A helical minibinder against a plant yippee-like protein

An arginine on a target loop, with other arginines nearby, marked the centre of this site on protein yippee-like from green plants. The structures and binding effects described here were computed, and however plausible they look, they remain predictions.

Target: MGRLFIEYLEGRVYCCAGCHQHIAPHSKLISRQFHSKAGRAYLFGDVVNVALGPEEERLMTTGAHVVRDVTCSRCLKALGWRYERAHEPSQRYKEGKTILERVNVVVVHTAASDGARPPRSGYAIGGDDDSSDDECPV

Starting binder: PPKREDYKTEFDFEDAAWDHIEEEIKREMRELGPGFGKKSARRVMERVRKNYGEEFFEDNKKQLEFLLMEGKIIAKNQ

Predicted structure:
């Protein structure tokens, strides 16, 4: 493989807050009702353009889980984690799914081509940073 | 229900809308217990459509269905 493959997403897209790389389409969002120490988190059925860390056991409020850290494949920003295994049977619905923390993503609406980057303030890092014109080395 | 004009971004508004929707679902599950079923789920879906509009409903229908399924699990465990 001579170079990194980067997937382009269309429509409503969740992007890395650090570099604006596309991470997940809205159609893959399963739930907004998760929380971590960093605040609100979103459960996605699948994500793209990420790197996975090693499996680590973590004790969470819902029991022990095996997870892998999820980072942006371009700028290496920590984005969340993927659930590999859940000890409690009631939590197994999470396996294979990915948490993205709200503070680590921004939401954009992309055109069907070019992936135009709108300069609107509402796209900056969950709305609490002033990085509305973030430059993503793509 | 939350109103769009009270929020600076659509992102914040939708988070607030989903918090309210979850609260309503939880309240109905407590009131109906094992009686929360397909009719109750259909009523919730229609209320979301009425409160937030057709475009919101269609864009978020899968998430609403997931929330209703998750809440059904919670109701069985109560």
């Amino acid at each position: 493989m001579g170079r990194l493959f980067i997937e382009y997403l269309e429509g409503r897209v969740y992007c890395c807050a650090g570099c604006h790389q596309h991470i997940a389409p809205h159609s893959k969002l399963i739930s907004r009702q998760f929380h971590s120490k960093a605040g609100r988190a979103y459960l996605f059925g699948d994500v793209v353009n990420v790197a996975l860390g090693p499996e680590e056991e973590r004790l969470m409020t819902t029991g022990a889980h095996v997870v892998r850290d999820v980072t942006c494949s371009r700028c290496l920003k920590a984005l969340g984690w993927r659930y590999e295994r859940a000890h409690e049977p009631s939590q197994r619905y999470k396996e294979g799914k990915t948490i993205l923390e709200r503070v680590n993503v921004v939401v954009v609406h992309t055109a069907a081509s070019d992936g135009a980057r709108p300069p609107r303030s509402g796209y900056a890092i969950g709305g609490d940073d002033d990085s509305s014109d973030d430059e993503c080395p793509v | 229900p939350p109103k769009r004009e009270d929020y600076k971004t659509e992102f914040d508004f939708e988070d607030a809308a989903w918090d309210h929707i979850e609260e309503e679902i939880k309240r109905e599950m407590r009131e109906l217990g094992p009686g929360f079923g397909k009719k109750s789920a259909r009523r919730v879906m229609e209320r979301v459509r009425k409160n937030y509009g057709e475009e919101f409903f269609e864009d978020n229908k899968k998430q609403l269905e997931f929330l209703l399924m998750e809440g059904k699990i919670i109701a069985k465990n109560q």

That arginine was Arg32. The 78-residue binder turned the acidic face of helix 1 toward it and toward the target's Arg12, Arg40 and Arg102, while helix 3 lay against target His26, Leu29, Ile30, Ser31 and Tyr93. Edits always refer to the binder, and each variant was compared with the current lead, initially the starting design.

1. D15E was predicted to be detrimental to binding. Binder Asp15 had formed salt bridges with target Arg32, Arg40 and Arg102 and a hydrogen bond with Tyr42. Glutamate kept the charge, yet the variant could not be placed reliably on the target, suggesting that an extra methylene was too much for this arrangement.

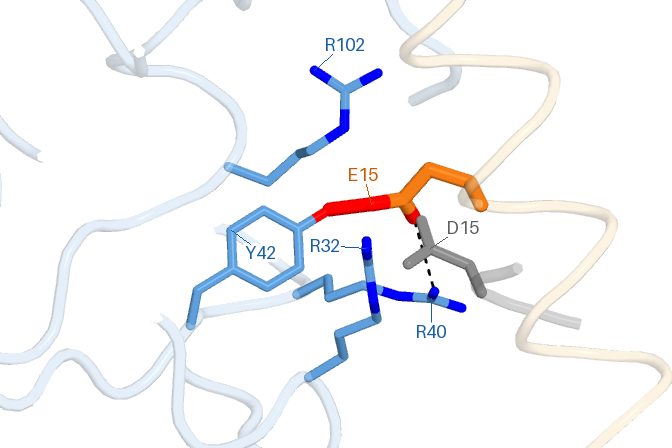
D15E beside target Arg32, Arg40, Tyr42 and Arg102, with the old side chain gray, the new one orange and target residues blue. The close-ups each come from a single predicted structure, whose polar contacts are dashed; the text counts only contacts that most of the models share.

2. For E22Q, the predicted outlook was neutral. The amide rested against target Gln33 as the acid had, and binder Glu14 picked up packing against Arg32. With an uncharged partner, the charge on this helix 1 residue seemed dispensable. Glu22 was kept.

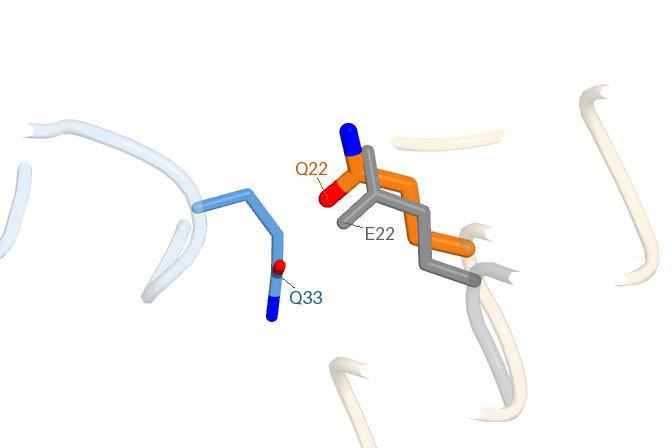
E22Q with target Gln33.

3. With Q63R, predicted binding went down. In helix 3, Gln63 had hydrogen-bonded to target His26 and leaned on Leu29. The arginine variant had no dependable binding arrangement, perhaps because a longer, positive side chain was unwelcome on this basic surface.

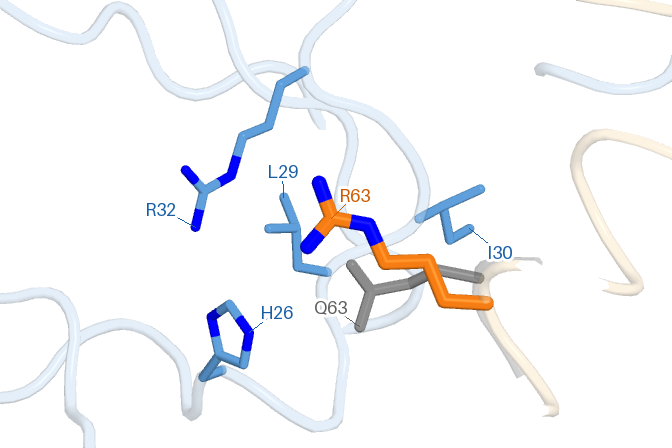
Q63R near target His26, Leu29, Ile30 and Arg32.

4. E14F yielded a binder expected to grip less firmly. Glu14 of helix 1 had paired with target Arg12 and Arg32, salt bridges that a phenyl ring cannot make. How this variant would sit on the target remained uncertain.

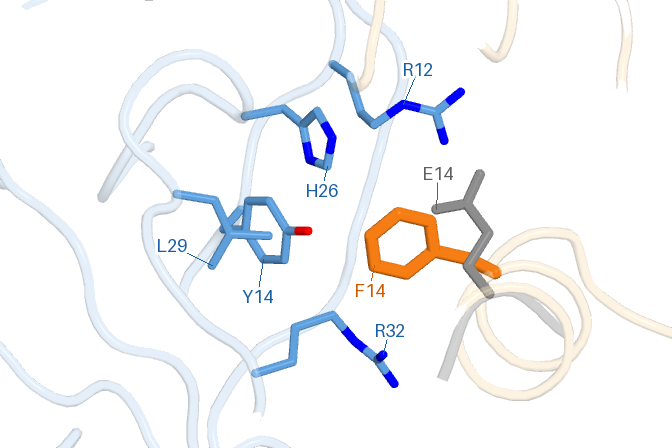
E14F with target Arg12, Arg32 and surrounding residues.

5. The D12Q form performed worse than the current lead in the predictions. Asp12, also in helix 1, had formed a salt bridge with target Arg102. No convincing complex emerged with glutamine, which might reflect the lost charge, the added length or both.

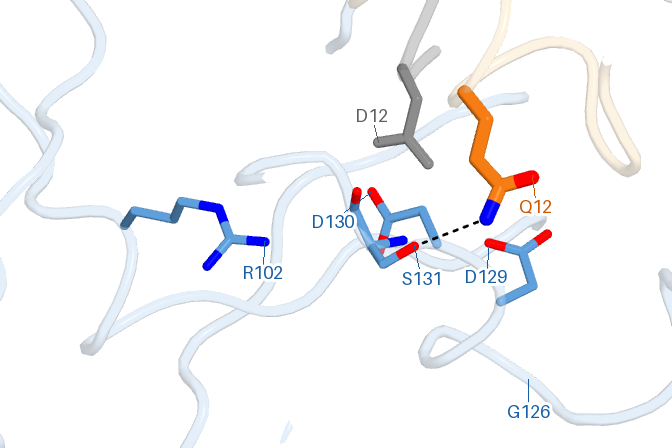
D12Q near target Arg102, Asp129 and Asp130.

6. Carrying W18F, the modelled complex appeared far more stable. Like tryptophan, phenylalanine lay against target Arg32, but the binder shifted, and new hydrogen bonds linked its Asp19 and Glu22 to target Gln33 and its Asn60 to Arg32. The smaller ring probably let both helices settle better while preserving an aromatic face for the arginine. This variant became the current lead.

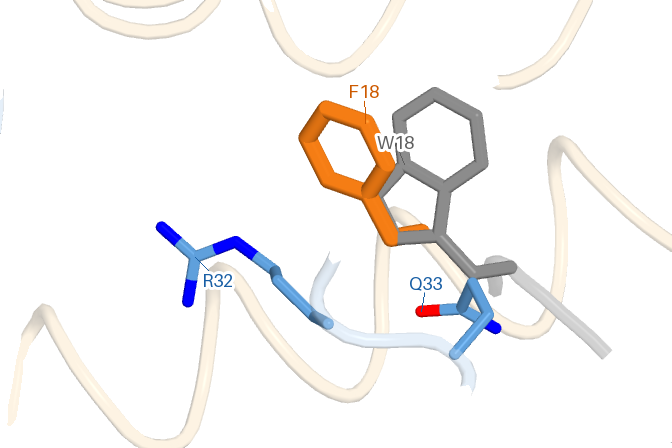
W18F with target Arg32 and Gln33.

7. D59T was predicted to be neutral for binding. This helix 3 position met target His26 through a backbone hydrogen bond, which survived the edit and plausibly explained the indifference to the side chain. Asp59 stayed.

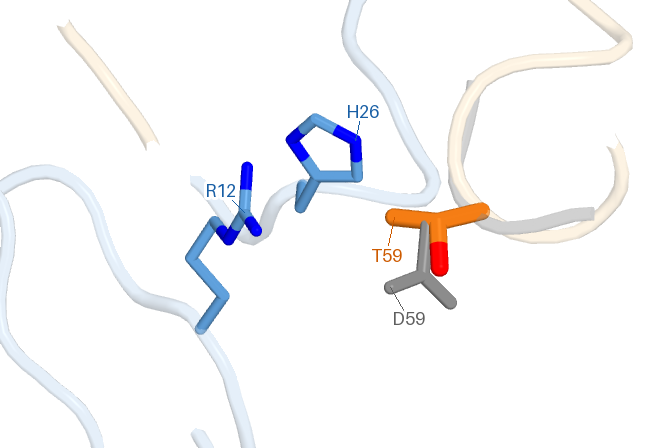
D59T near target Arg12 and His26.

8. The computed outlook for F18R was strongly negative. Arginine still lay against target Arg32, but brought its positive charge close to Arg12. The binder moved, gaining salt bridges from its Asp19 and Glu22 to Arg32, while its Glu14 lost that pairing and its Phe11 left target Tyr14 and Tyr42. Repulsion and displacement apparently outweighed the gains.

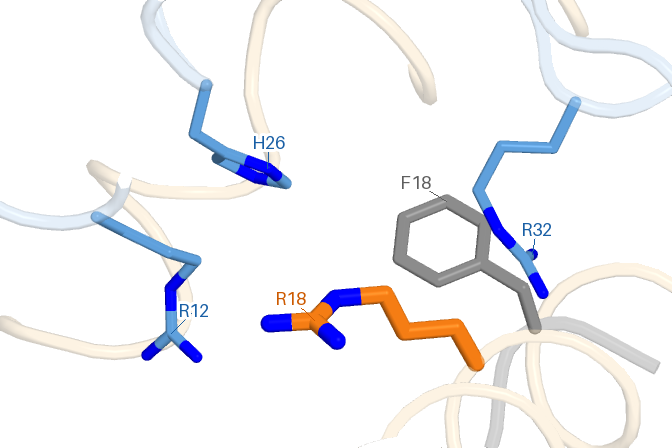
F18R with target Arg12, His26 and Arg32, the old binder superposed on the new position.

9. With F18L, predicted binding fell steeply, and the binder could not be positioned with confidence. Leucine is hydrophobic too, but lacks the flat face that phenylalanine had offered target Arg32, so hydrophobicity alone seemed insufficient.

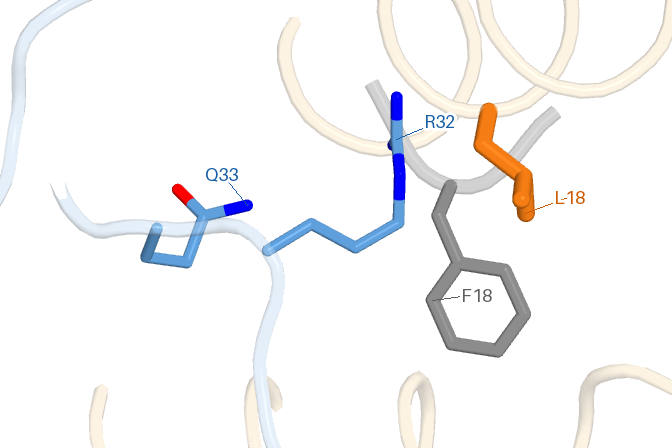
F18L beside target Arg32 and Gln33.

10. F66I gave a binder expected to hold on much less firmly. In helix 3, Phe66 had spanned target Ile30, Ser31 and Tyr93, whereas isoleucine reached only Ile30. The binder shifted, and its Lys62 lost a hydrogen bond to the backbone of target Ser27. The shorter, branched side chain probably could not cover the patch.

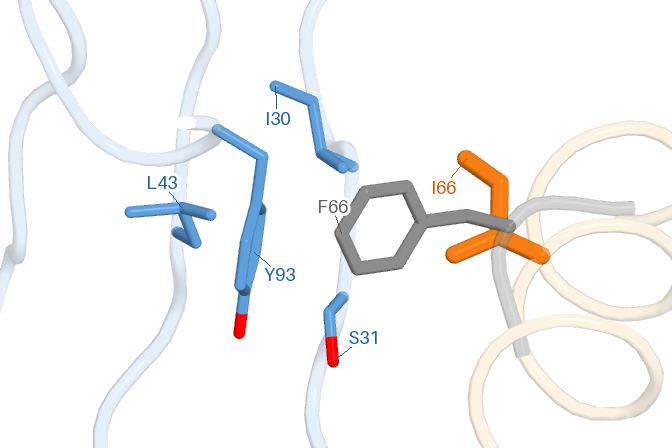
F66I with target Ile30, Ser31, Leu43 and Tyr93.

11. The D15G form fared worse than the current lead in the modelling. Glycine gave up the aspartate's polar network and merely grazed target Arg32. As the binder moved, helix 3 found new packing on target Leu43, Gln33 and Tyr93 but lost hydrogen bonds to His26 and Arg32. Taken with D15E, this suggested that both the charge and the reach of aspartate mattered.

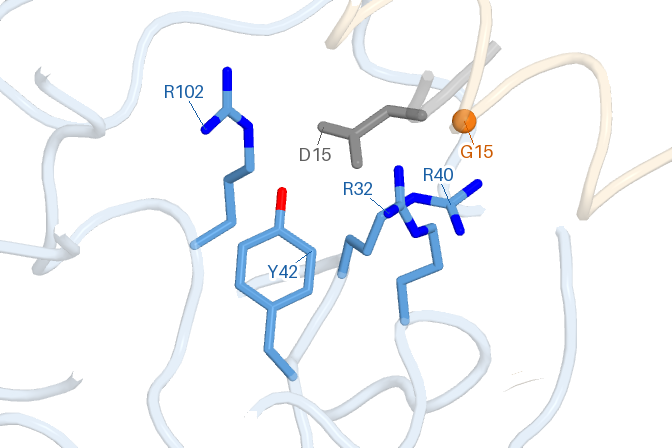
D15G among target Arg32, Arg40, Tyr42 and Arg102.

12. With F66Y, the predicted complex looked less stable. Tyrosine kept the packing against target Ile30, Ser31 and Tyr93, although the binder shifted. The contacts did not explain the decline, but the added hydroxyl may have been awkward to accommodate.

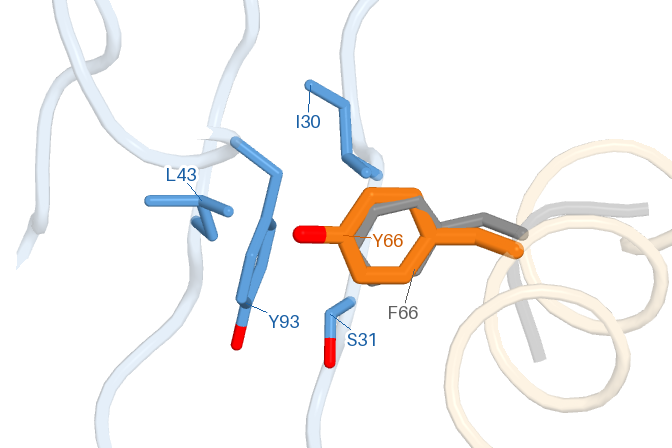
F66Y against target Ile30, Ser31, Leu43 and Tyr93.

13. F66S was predicted to be highly detrimental. Serine only brushed target Ile30, the binder moved, and its Lys62 again let go of the Ser27 backbone. Since tyrosine had cost less than isoleucine or serine, a broad ring seemed to be the main requirement here.

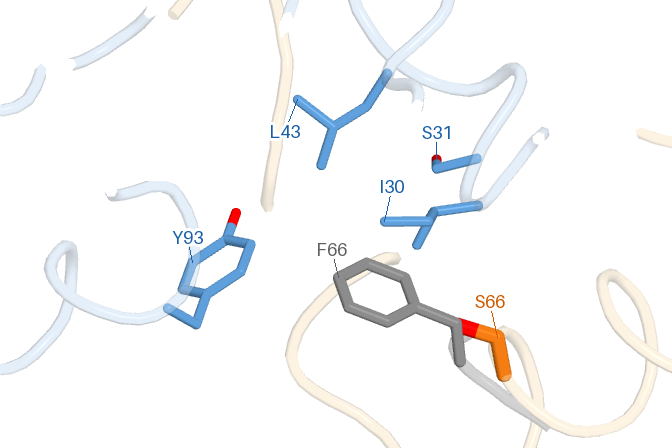
F66S near target Ile30, Ser31, Leu43 and Tyr93.

14. For L67A, the modelled outlook was negative. Leu67 of helix 3 had only skimmed target Gln33, and alanine made no lasting contact. The hydrogen bonds from binder Glu22 to Gln33 and from binder Asn60 to Arg32 also disappeared, so the leucine may have helped hold those side chains in place indirectly.

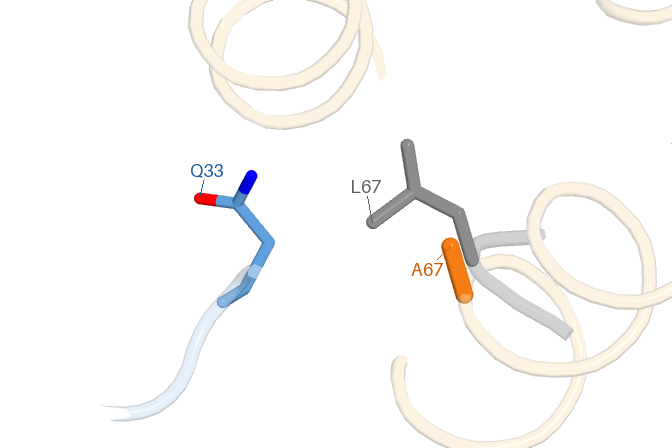
L67A with target Gln33.

15. With D19W, computed binding dropped sharply. Asp19 of helix 1 had made a salt bridge with target Arg40 and a hydrogen bond with Gln33, whereas tryptophan scarcely reached Gln33. The binder shifted and lost the bond from its Lys62 to target Ser27. Lost charge and added bulk could both have contributed.

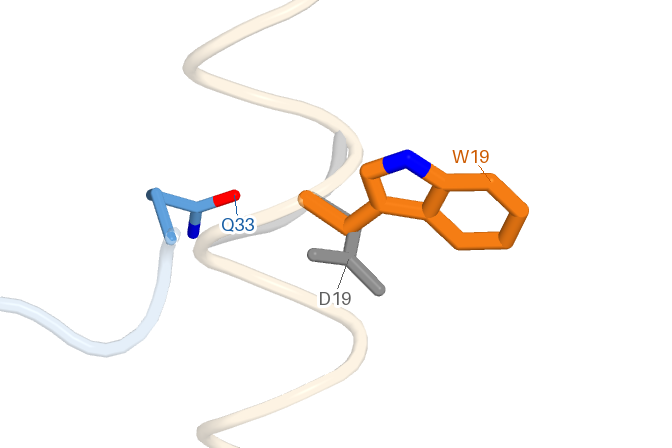
D19W beside target Gln33, the old binder superposed on the new position.

16. E14Q produced a binder predicted to grip less tightly. Glutamine offered a hydrogen bond to target Arg32 in place of the salt bridges with Arg12 and Arg32. The binder also moved, and its Asn60 stopped bonding to target His26. Because glutamine is nearly the same size as glutamate, this pointed to a need for the charge, consistent with E14F.

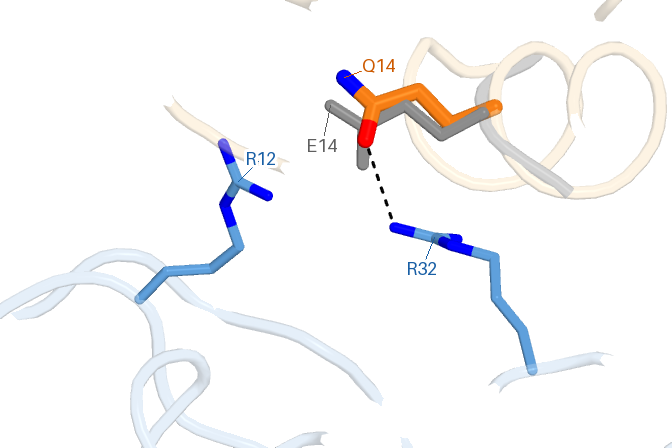
E14Q with target Arg12 and Arg32.

17. The F18S form was predicted to perform worse than the current lead. Serine traded packing on target Arg32 for a hydrogen bond to Gln33. In the shifted complex, binder Glu22 and Asn60 lost their hydrogen bonds to Gln33 and His26, and binder Gln63 came off Ile30. Losing the ring again seemed costly, though the contacts left it unclear why serine cost less than leucine.

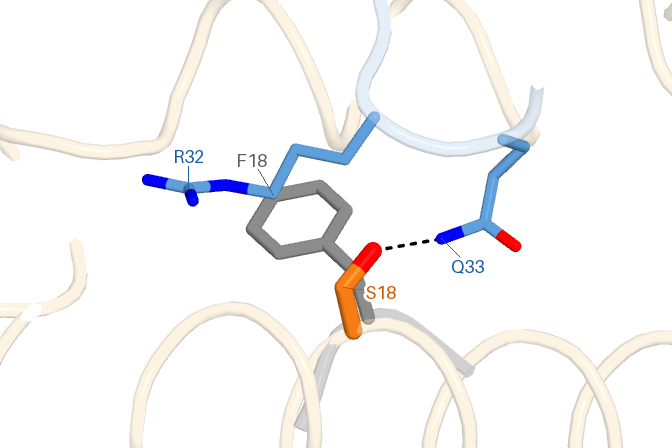
F18S near target Arg32 and Gln33.

18. Carrying Q63Y, the computed complex appeared much less stable. In the current lead, Gln63 lay against target Leu29 and Ile30 and hydrogen-bonded to Arg32. Tyrosine packed against Leu29 and Arg32 without that bond, and the binder shifted. Its Phe11 reached target Val105, but its Glu14 and Asn60 lost their polar links to Arg32, and its Asp59 lost the bond to His26. As with arginine, a larger side chain seemed to fit poorly.

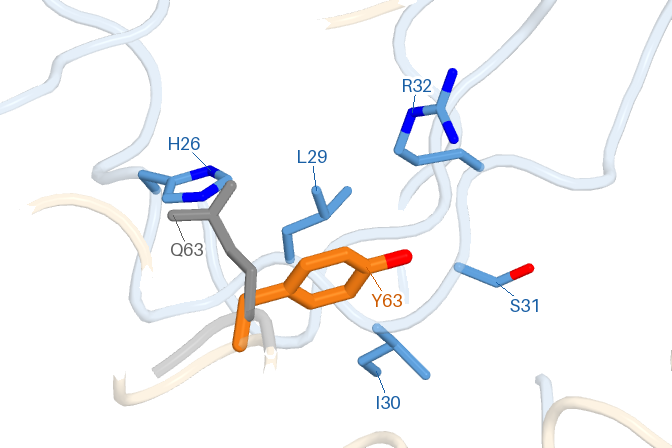
Q63Y with target His26, Leu29, Ile30, Ser31 and Arg32, the old binder superposed on the new position.

19. F11E was predicted to be beneficial for binding. In helix 1, Phe11 had rested on target Tyr14, Tyr42 and Val107. Glutamate kept only the Val107 packing but added a salt bridge with target Arg12, and binder Glu10 now packed and paired with that arginine too. These charge pairs apparently outweighed the lost aromatic packing and a lost hydrogen bond from binder Asn60 to Arg32. The variant became the current lead.

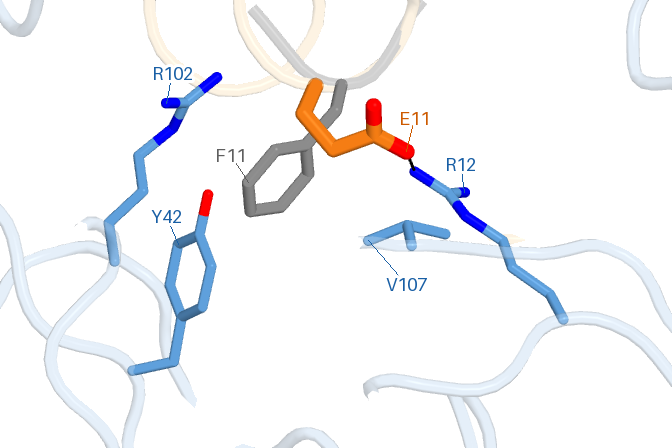
F11E with target Arg12, Tyr42, Arg102 and Val107, the old binder superposed on the new position.

The best design overall carried W18F and F11E. Its interface was modelled with confidence, and it was predicted to bind far better than the starting design.

Final binder: PPKREDYKTEEDFEDAAFDHIEEEIKREMRELGPGFGKKSARRVMERVRKNYGEEFFEDNKKQLEFLLMEGKIIAKNQ

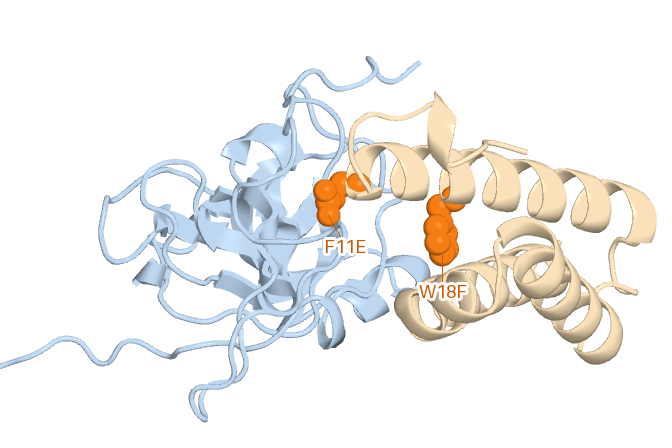
The final complex, with the target pale blue, the binder pale orange and the side chains changed by F11E and W18F shown as orange spheres.

For this target, the predictions favored an acidic helix 1 facing the arginines. Binder Glu11 and Glu14 served target Arg12, with help from Glu10, and Glu14 also reached Arg32. Binder Asp12 paired with Arg102, Asp19 with Arg40, and Asp15 with Arg32, Arg40 and Arg102 together. Replacing the acid at 12, 14, 15 or 19 was unfavorable, and at 15 even glutamate was a poor substitute.

Among the side chains tried, phenylalanine was preferred at binder position 18, against target Arg32, and at 66, across Ile30, Ser31 and Tyr93. Position 63 favored glutamine and 67 favored leucine over alanine, while 22 tolerated glutamine and 59 threonine. The predictions argued against adding positive charge near the arginines, adding bulk at 19 or 63, and exchanging either phenylalanine for a larger ring or a non-aromatic side chain.